# Minibinder against a leucine-rich repeat domain-containing protein (Eubacteriales)

A phenylalanine in a loop, right after a proline, is the landmark of this target site. The target is a leucine-rich repeat domain-containing protein from Eubacteriales, and the binder is a 79-residue minibinder. Every structure and every binding effect below is computed, taken from a structure prediction model's scoring of the interface, and none is measured.

Target sequence: VGRGVTSVYTHYNDELPFYGMTGVETVSFLGETPPSASYSWNNNIFDGMAGLKTVYVPKGAYKAYSDAYRENLPETVRIKETGGDDFIVVDGEVTGYTGDSTEVTIPEGITKIGTSAFKKSQIQKITIPAEVTEIGENAFQGSTALQEVVFSGKNNVAEIGSYAFSGCGELTGFSFG

Starting binder sequence: MREYKAKINGEEAEAYKVKGDGIAVKKDDEIIFIEEDDDGTEPSIKNAEVTKTEDGFTVKFKKTEDSEPVTVEVEYLDR

Folding the sequences together gives this model.
């Protein structure tokens, strides 16, 4: 499958280096900077990769690759850091989720769910502990399977950013303070 | 145009240049994308072990902390 197509195409289109490689399930990038990040309107480098499941990126590079590629990747494709934890955390803020679980509990000690942290995720249920006071812009944008958001403990969320739940068409359970 | 011979974990793999900045090494269901330096010498990669060889380089990295290492061997064939 895709044998002849994969051999021929890659030299003519730097924006589509993997075109037609339908049997490929993983792509591992070893560089800190996403290839084709400079092509501002077209980050479809994964076009034609119907079998893609996982994109591995270096530790510390999740945000760069997610910013470049998440919008153009189906929700079924996970971006994971090599050797990394499921939650990408910076200074008490979850900035990304790379795990495979569909039911997720935000760890203790987190005060903010950051911009796009669960954008186009596969989660169905998320439990948000009382320490979280802020949900960032686009935090759950495009998480089409999200059915339930549970605030455990006191309802301390004071701010919800623009488009935080945009595209969450299955969301049925929700409570906040 | 530079041509390559490659292996992933000792098994033959396809390798080809991606215009701009790198080499794609493909075998079965996976692609490993390796940046090249500007002058075409062995790459310098912070999150992987790179070893220069007589005709190319070897890159070793882990996908997860507990996974088996992935070893990619690249040999330049244009000489």
């Amino acid at each position: 499958v895709g044998r002849g197509v994969t051999s021929v195409y890659t030299h003519y289109n730097d924006e589509l280096p993997f075109y037609g490689m339908t049997g490929v399930e993983t792509v591992s990038f070893l560089g800190e900077t996403p290839p084709s990040a400079s092509y501002s309107w077209n980050n479809n480098i994964f076009d034609g990769m119907a079998g893609l499941k996982t994109v591995y990126v270096p530790k510390g590079a999740y945000k760069a690759y997610s910013d470049a590629y998440r919008e153009n990747l189906p929700e079924t494709v996970r971006i994971k850091e090599t050797g990394g934890d499921d939650f990408i955390v910076v200074d008490g803020e979850v900035t990304g989720y790379t795990g495979d679980s569909t039911e997720v509990t935000i760890p203790e000690g987190i005060t903010k769910i950051g911009t796009s942290a669960f954008k186009k995720s596969q989660i169905q249920k998320i439990t948000i502990p009382a320490e979280v006071t802020e949900i960032g812009e686009n935090a759950f944008q495009g998480s089409t399977a999200l059915q339930e958001v549970v605030f455990s403990g006191k309802n301390n969320v004071a701010e919800i950013g623009s488009y935080a739940f945009s595209g969450c068409g299955e969301l049925t359970g929700f409570s906040f303070g | 145009m530079r041509e390559y011979k490659a292996k992933i974990n000792g098994e033959e793999a396809e390798a080809y240049k991606v215009k701009g900045d790198g080499i794609a090494v493909k075998k079965d269901d996976e692609i490993i994308f390796i940046e090249e330096d500007d002058d075409g010498t062995e790459p310098s990669i912070k999150n992987a072990e790179v070893t220069k060889t007589e005709d190319g380089f070897t890159v070793k990295f882990k996908k997860t902390e507990d996974s088996e290492p992935v070893t990619v061997e690249v040999e330049y064939l244009d000489r």

The landmark is target F18, which follows P17. Nearby are target M21 and V24, then the strand T26 to F29, then L30 in the loop beyond it. The starting binder lays its strand 4 along that target strand. Binder I31 and F33 form backbone H-bonds there, with T26 and S28 and with S28 and L30 respectively. Binder Y16 and V18 reach the P17 side of the site, and binder F61 and K63 cover the far side, near target L30, Y56 and G83. This design is the first baseline. Each step below changes the current baseline, which moves only when a variant is predicted to be better.

## Step 1: I31F

Mutation I31F, predicted effect: strongly unfavorable for binding. I31 sits in binder strand 4, where its side chain nestles among target F18, V24 and V27 while its backbone bonds to T26 and S28. With phenylalanine there, the model no longer finds a placement it trusts, so there are no new contacts to read. A likely reason is size: the larger aromatic ring may not fit where isoleucine does. The baseline stays as it was.

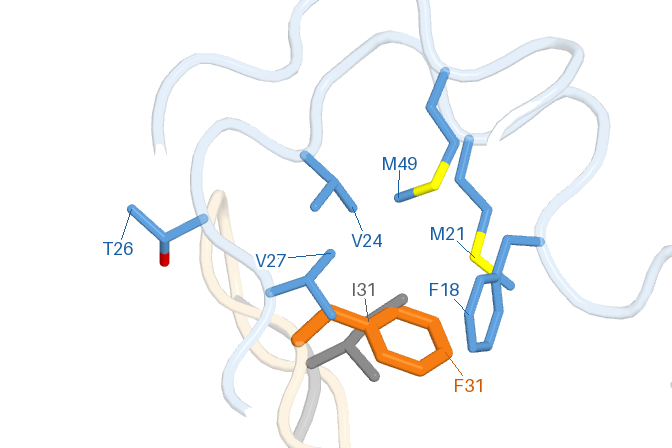
Close-up of I31F with target F18, V24 and V27 among the residues drawn; the old side chain is gray, the new one orange and the target's residues blue. The close-ups each come from a single predicted structure, whose polar contacts are dashed; the text goes by what most predictions agree on, which may be fewer bonds.

## Step 2: F33E and E65K

Together, F33E and E65K may render the binder far less potent at binding the target than the baseline, according to the prediction. Binder F33, in strand 4, lies against target F29 and P35 and has backbone H-bonds with S28 and L30. Binder E65, in a loop, only brushes target G83. The double variant has no reliable predicted placement. Putting a negative charge where an aromatic ring meets F29 and P35 is a plausible cause, but the two mutations are not separated here. The baseline is unchanged.

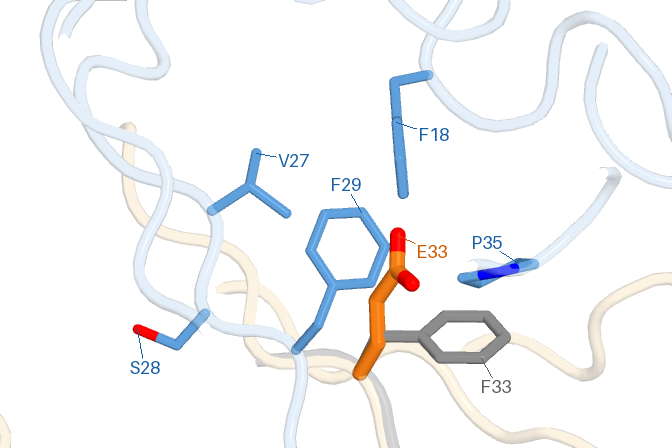
Close-up of F33E, laid onto the earlier design's pose, with target F29 and P35 among the residues drawn.

## Step 3: K63E

Introducing K63E is predicted to leave binding to the target about intact. Binder K63 is a loop residue that rests on target Y56 and shares a backbone H-bond with G83. Glutamate gives up the Y56 contact but keeps the backbone bond. The side chain's charge therefore seems to matter little here, perhaps because the lasting link runs through the main chain. With no gain predicted, K63 stays in the baseline.

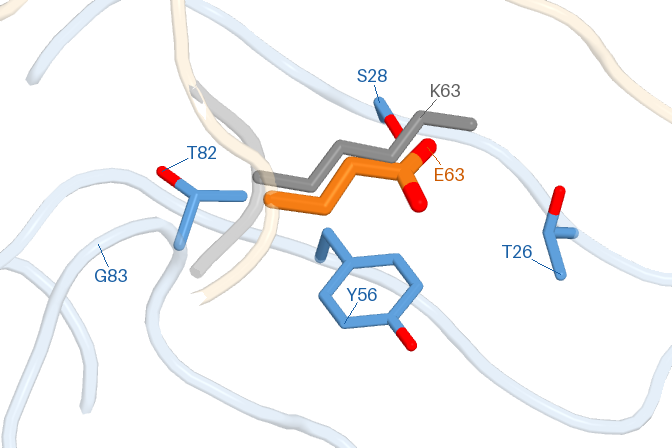
Close-up of K63E with target Y56 and G83 among the residues drawn.

## Step 4: G22N

The G22N variant's affinity for the target is estimated to be higher than that of the baseline. G22, in binder strand 3, has no steady contact with the target, whereas N22 settles against target P35. Around it, binder Y16 and A24 now touch F18, and K19 forms a salt bridge with E15. In exchange, K19 leaves D14 and I31 leaves V27. The simplest inference is that asparagine supplies a side chain where glycine has none. G22N is carried forward into the new baseline.

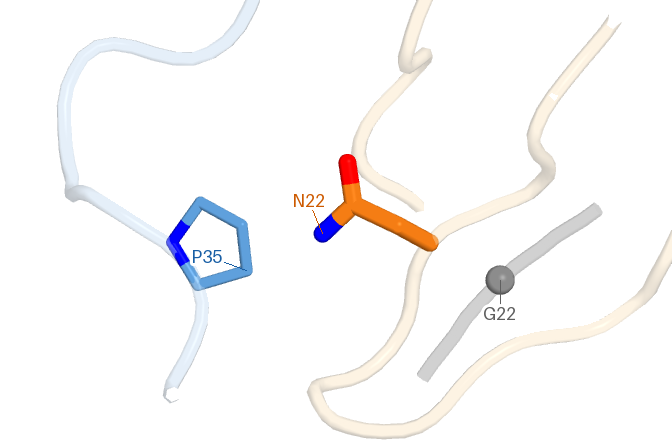
Close-up of G22N with target P35.

## Step 5: K19L and F61Y

Mutations K19L and F61Y, predicted effect as a pair: roughly neutral for binding. Binder K19, in strand 2, pairs its charge with target E15 and touches Y39. L19 loses both and leans on D14, P17, P35 and I45 instead. Binder F61, in strand 6, covers target S28 and L30; Y61 keeps L30 and trades S28 for T82. New nonpolar contact may make up for the lost salt bridge, though the pair cannot be split. Neither mutation is kept.

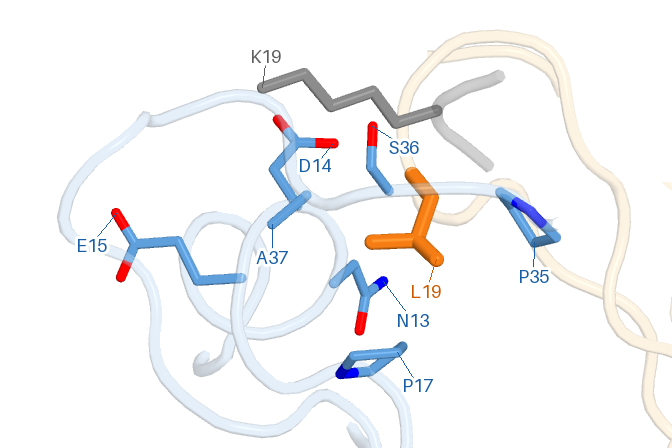
Close-up of K19L with target E15, P17 and P35 among the residues drawn.

## Step 6: K19P

By prediction, K19P may render the binder about as potent at binding the target as the baseline. Proline at binder position 19 gives up the salt bridge with target E15 and the contact with Y39, and rests on W41 instead. Farther off, binder N47 loses its contact with target P58. The E15 salt bridge is probably not essential to this interface, since losing it costs little here. K19 remains in the baseline.

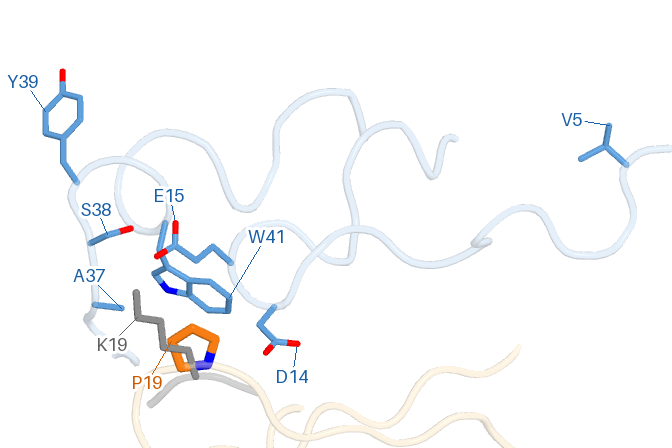
Close-up of K19P with target E15, Y39 and W41 among the residues drawn.

## Step 7: K63P

Introducing K63P is predicted to lower binding to the target. The local contacts do not show why: P63 still touches target Y56, and a backbone H-bond with G83 is present. Elsewhere, binder Y16 loses F18 and N47 loses P58. Proline's rigid ring restricts the backbone, which may disturb this loop in a way the contacts do not reveal. The baseline keeps K63.

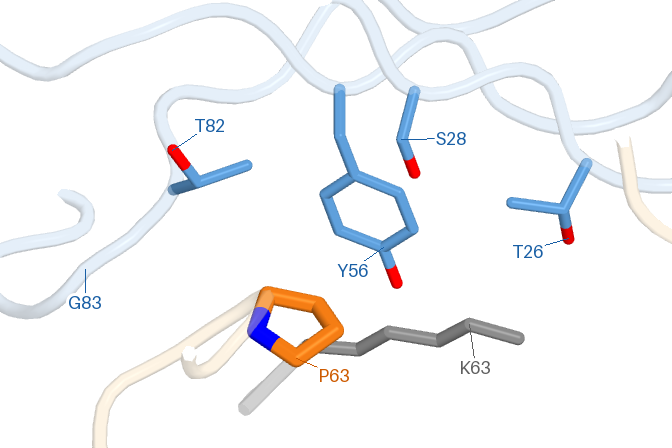
Close-up of K63P with target Y56 and G83 among the residues drawn.

## Step 8: Y16L and I32L

The affinity of the variant with Y16L and I32L is estimated to be far lower than that of the baseline. Binder L16, in strand 2, still meets target F18 and adds M21. Binder I32, in strand 4, normally covers target S28 and L30, but L32 has only a marginal contact with S28. The whole binder also shifts on the target, and K19 loses its salt bridge with E15. The lost cover over L30 may contribute, but the shift and the paired mutations prevent a firm assignment. The baseline stands.

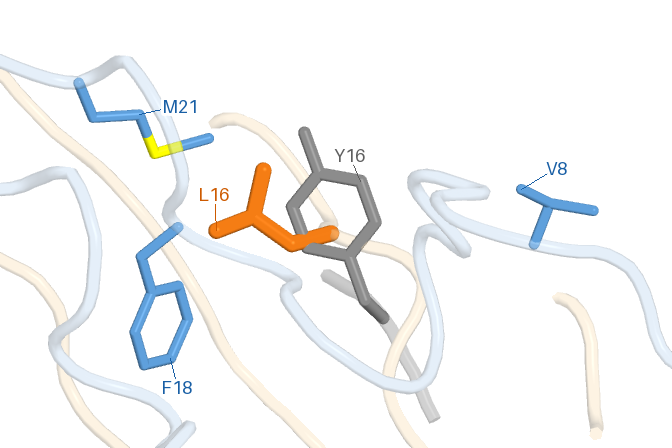
Close-up of Y16L with target F18 and M21 among the residues drawn.

## Step 9: E30L and E65M

Mutations E30L and E65M, predicted effect as a pair: unfavorable for binding. The binder's new leucine at position 30, in strand 4, touches target T26 just as E30 does. M65 remains at the margin, near target G83 and G84, and neighboring binder T64 even gains contact with Y56. Nothing in these contacts explains the drop, and the two mutations are not tested apart. Both are left out of the baseline.

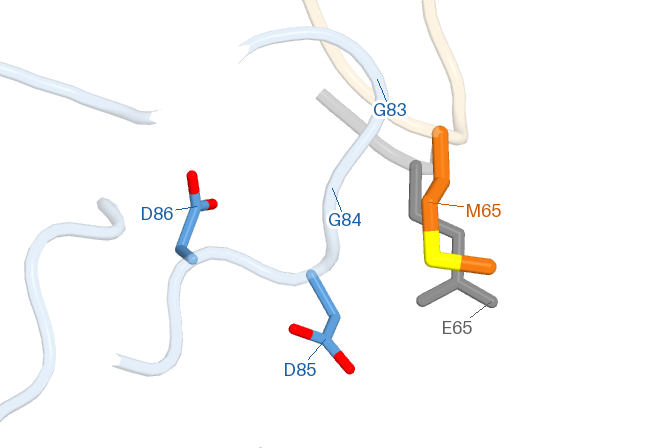
Close-up of E65M with target G83 and G84 among the residues drawn.

## Step 10: E35V and N47D

Together, E35V and N47D may render the binder less potent at binding the target than the baseline, again by prediction. Binder E35, in strand 4, rests on target G31, a contact that V35 nearly loses. In a binder loop, N47 sits against target P58; D47 moves to K59, where its side chain H-bonds to the backbone. That looks like a reasonable trade for an acid beside a lysine, so the cost may lie elsewhere, for instance in the lost K19–E15 salt bridge. The baseline does not change.

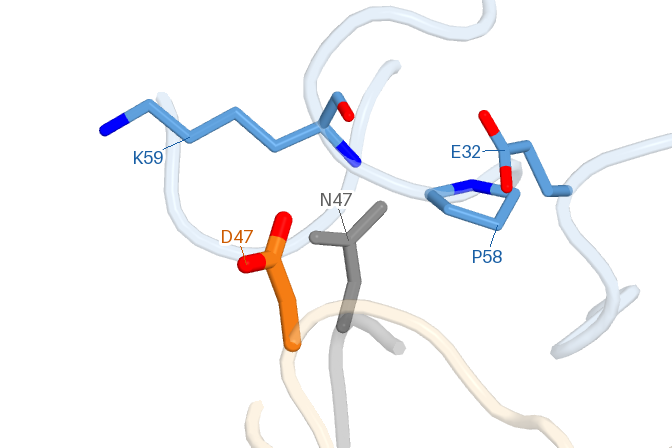
Close-up of N47D with target E32, P58 and K59.

## Step 11: N22E and I32V

Introducing N22E and I32V together is predicted to lower binding to the target. Both positions keep their partners: E22 still touches target P35, and V32 still covers S28 and L30. Binder V59 even gains L30, while K19 loses E15, E30 loses T26 and E35 loses G31. Valine is slightly smaller than isoleucine and may fill the space over L30 less well, but the pair leaves the cause open. N22 and I32 stay in the baseline.

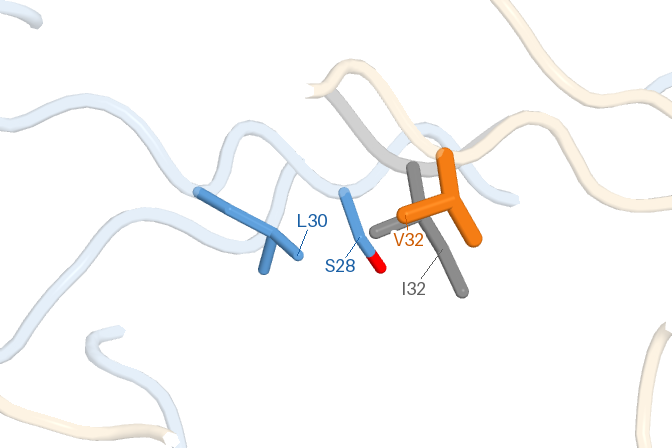
Close-up of I32V with target S28 and L30.

## Step 12: K26Y and D29S

The affinity of the variant with K26Y and D29S is estimated to be higher than that of the baseline. In binder strand 3, K26 touches target M21, while Y26 covers both M21 and V24. In the loop before strand 4, D29 lies close to target E25, a like charge. S29 removes that charge and keeps the backbone H-bonds with E25 and T26. Binder K19 and F33 also gain contact with target W41. Less repulsion and more aromatic surface are both plausible contributors, with no way to divide the credit. Both mutations enter the new baseline, alongside N22.

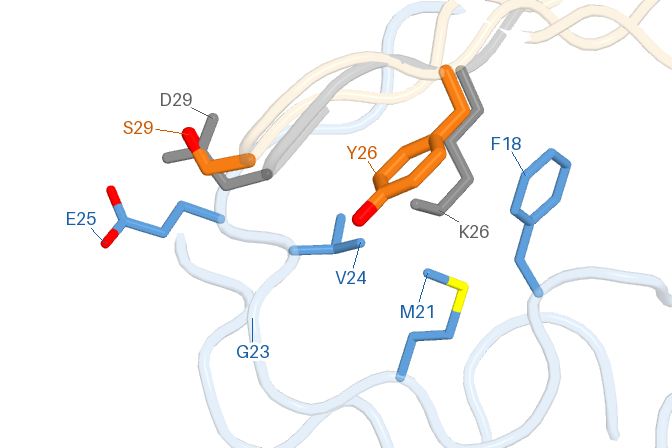
Close-up of K26Y and D29S with target M21, V24 and E25 among the residues drawn.

## Step 13: I31L and I45S

Mutations I31L and I45S, predicted effect as a pair: strongly unfavorable for binding. In the baseline, binder I31 sits against target F18 and V24 and keeps its backbone H-bonds with T26 and S28. Binder I45, in a loop, touches target L30. The double variant has no trustworthy predicted placement. Serine is small and polar, a poor substitute for isoleucine beside L30, but this step alone cannot say which mutation does the damage. The baseline holds.

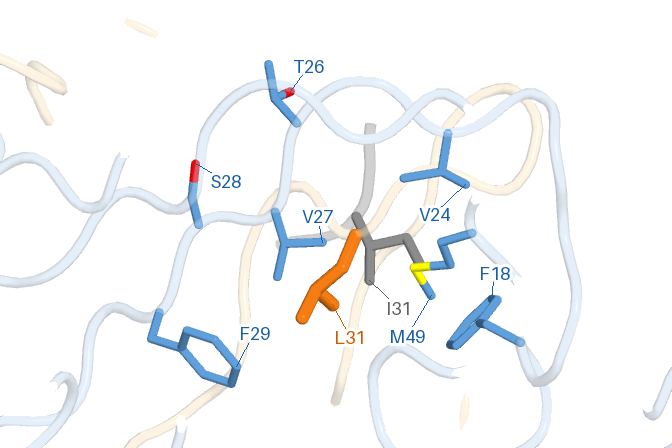
Close-up of I31L, laid onto the earlier design's pose, with target F18, V24 and T26 among the residues drawn.

## Step 14: K63P

On the current baseline, K63P may render the binder far less potent at binding the target, as modelled. P63 keeps the backbone H-bond with target G83 but loses Y56. Changes also appear at a distance: N22 leaves target P35, A24 leaves F18 and K19 leaves S36, while I31 gains M21 and V27. As in step 7, proline's stiffness is a reasonable suspect. K63 stays.

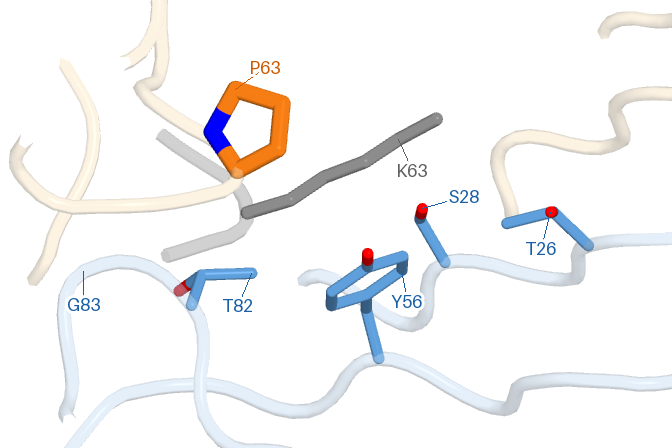
Close-up of K63P on the later baseline, with target Y56 and G83 among the residues drawn.

## Step 15: I31L

Introducing I31L alone is predicted to lower binding to the target by a large margin. Again the model offers no dependable placement. Leucine has the same size and greasiness as isoleucine but branches at a different point, so side-chain shape probably matters beside target F18 and V24. This single mutation is enough to account for a loss like that in step 13, and it leaves the effect of I45S unknown. I31 stays in the baseline.

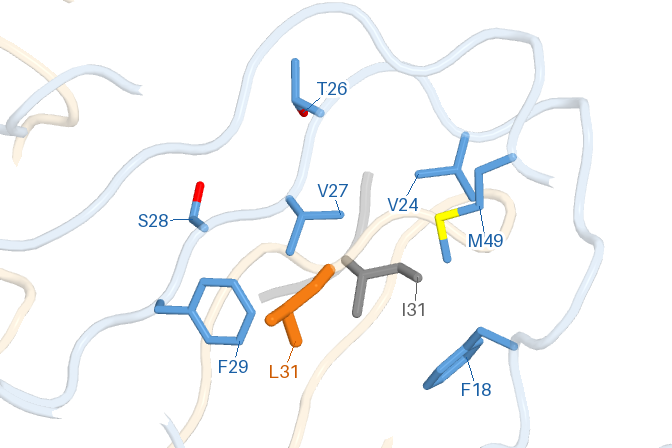
Close-up of I31L as a single mutation, laid onto the earlier design's pose, with target F18 and V24 among the residues drawn.

## Step 16: D28G and I32E

The affinity of the variant with D28G and I32E is estimated to be far lower than that of the baseline. Binder D28, in a loop, hardly meets target G23, and G28 does little more there. At position 32, glutamate gains an H-bond to target S28 but abandons L30. A charged side chain is a poor match for that leucine, which probably contributes, though the mutations come together. Neither is kept.

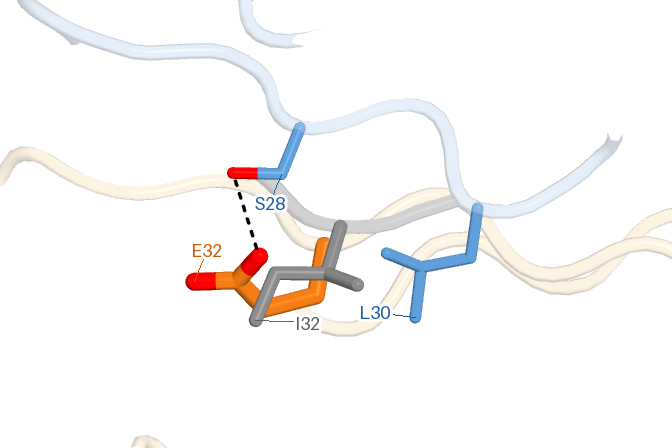
Close-up of I32E with target S28 and L30.

## The final design

The last baseline is the best design overall: the starting binder plus G22N, K26Y and D29S. It is predicted to bind far better than the start, and the model places it with confidence. Whether it binds in reality is unknown.

Final binder sequence: MREYKAKINGEEAEAYKVKGDNIAVYKDSEIIFIEEDDDGTEPSIKNAEVTKTEDGFTVKFKKTEDSEPVTVEVEYLDR

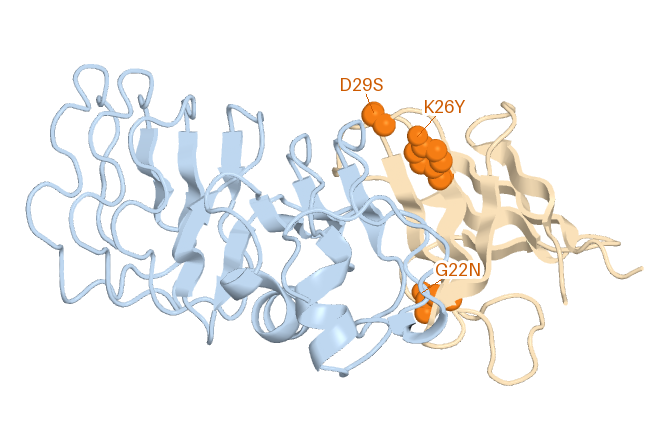
The whole final complex, with the target in pale blue, the binder in pale orange and the side chains that differ from the start as orange spheres.

## What this target wants from a binder

The predictions favor a binder strand that pairs with target T26 to L30 and presents nonpolar side chains. Position 31 carries the most weight: isoleucine suits target F18 and V24, while phenylalanine and leucine each fail there as single mutations. Position 32 also appears to want isoleucine over target S28 and L30. Leucine, valine and glutamate all come with losses, though always beside another mutation. At position 33, an aromatic side chain facing F29 and W41 is the safer choice, since glutamate is tried only in a losing pair.

Around that core, asparagine at position 22 is favored over glycine because it reaches P35. Tyrosine at 26 and serine at 29 are favored as a pair, covering M21 and V24 and avoiding a negative charge beside E25. Position 19 tolerates lysine or proline, and leucine in a neutral pair, at least before the last two changes. Position 63 accepts lysine or glutamate, but proline is best avoided, as it is predicted to hurt on both baselines tested.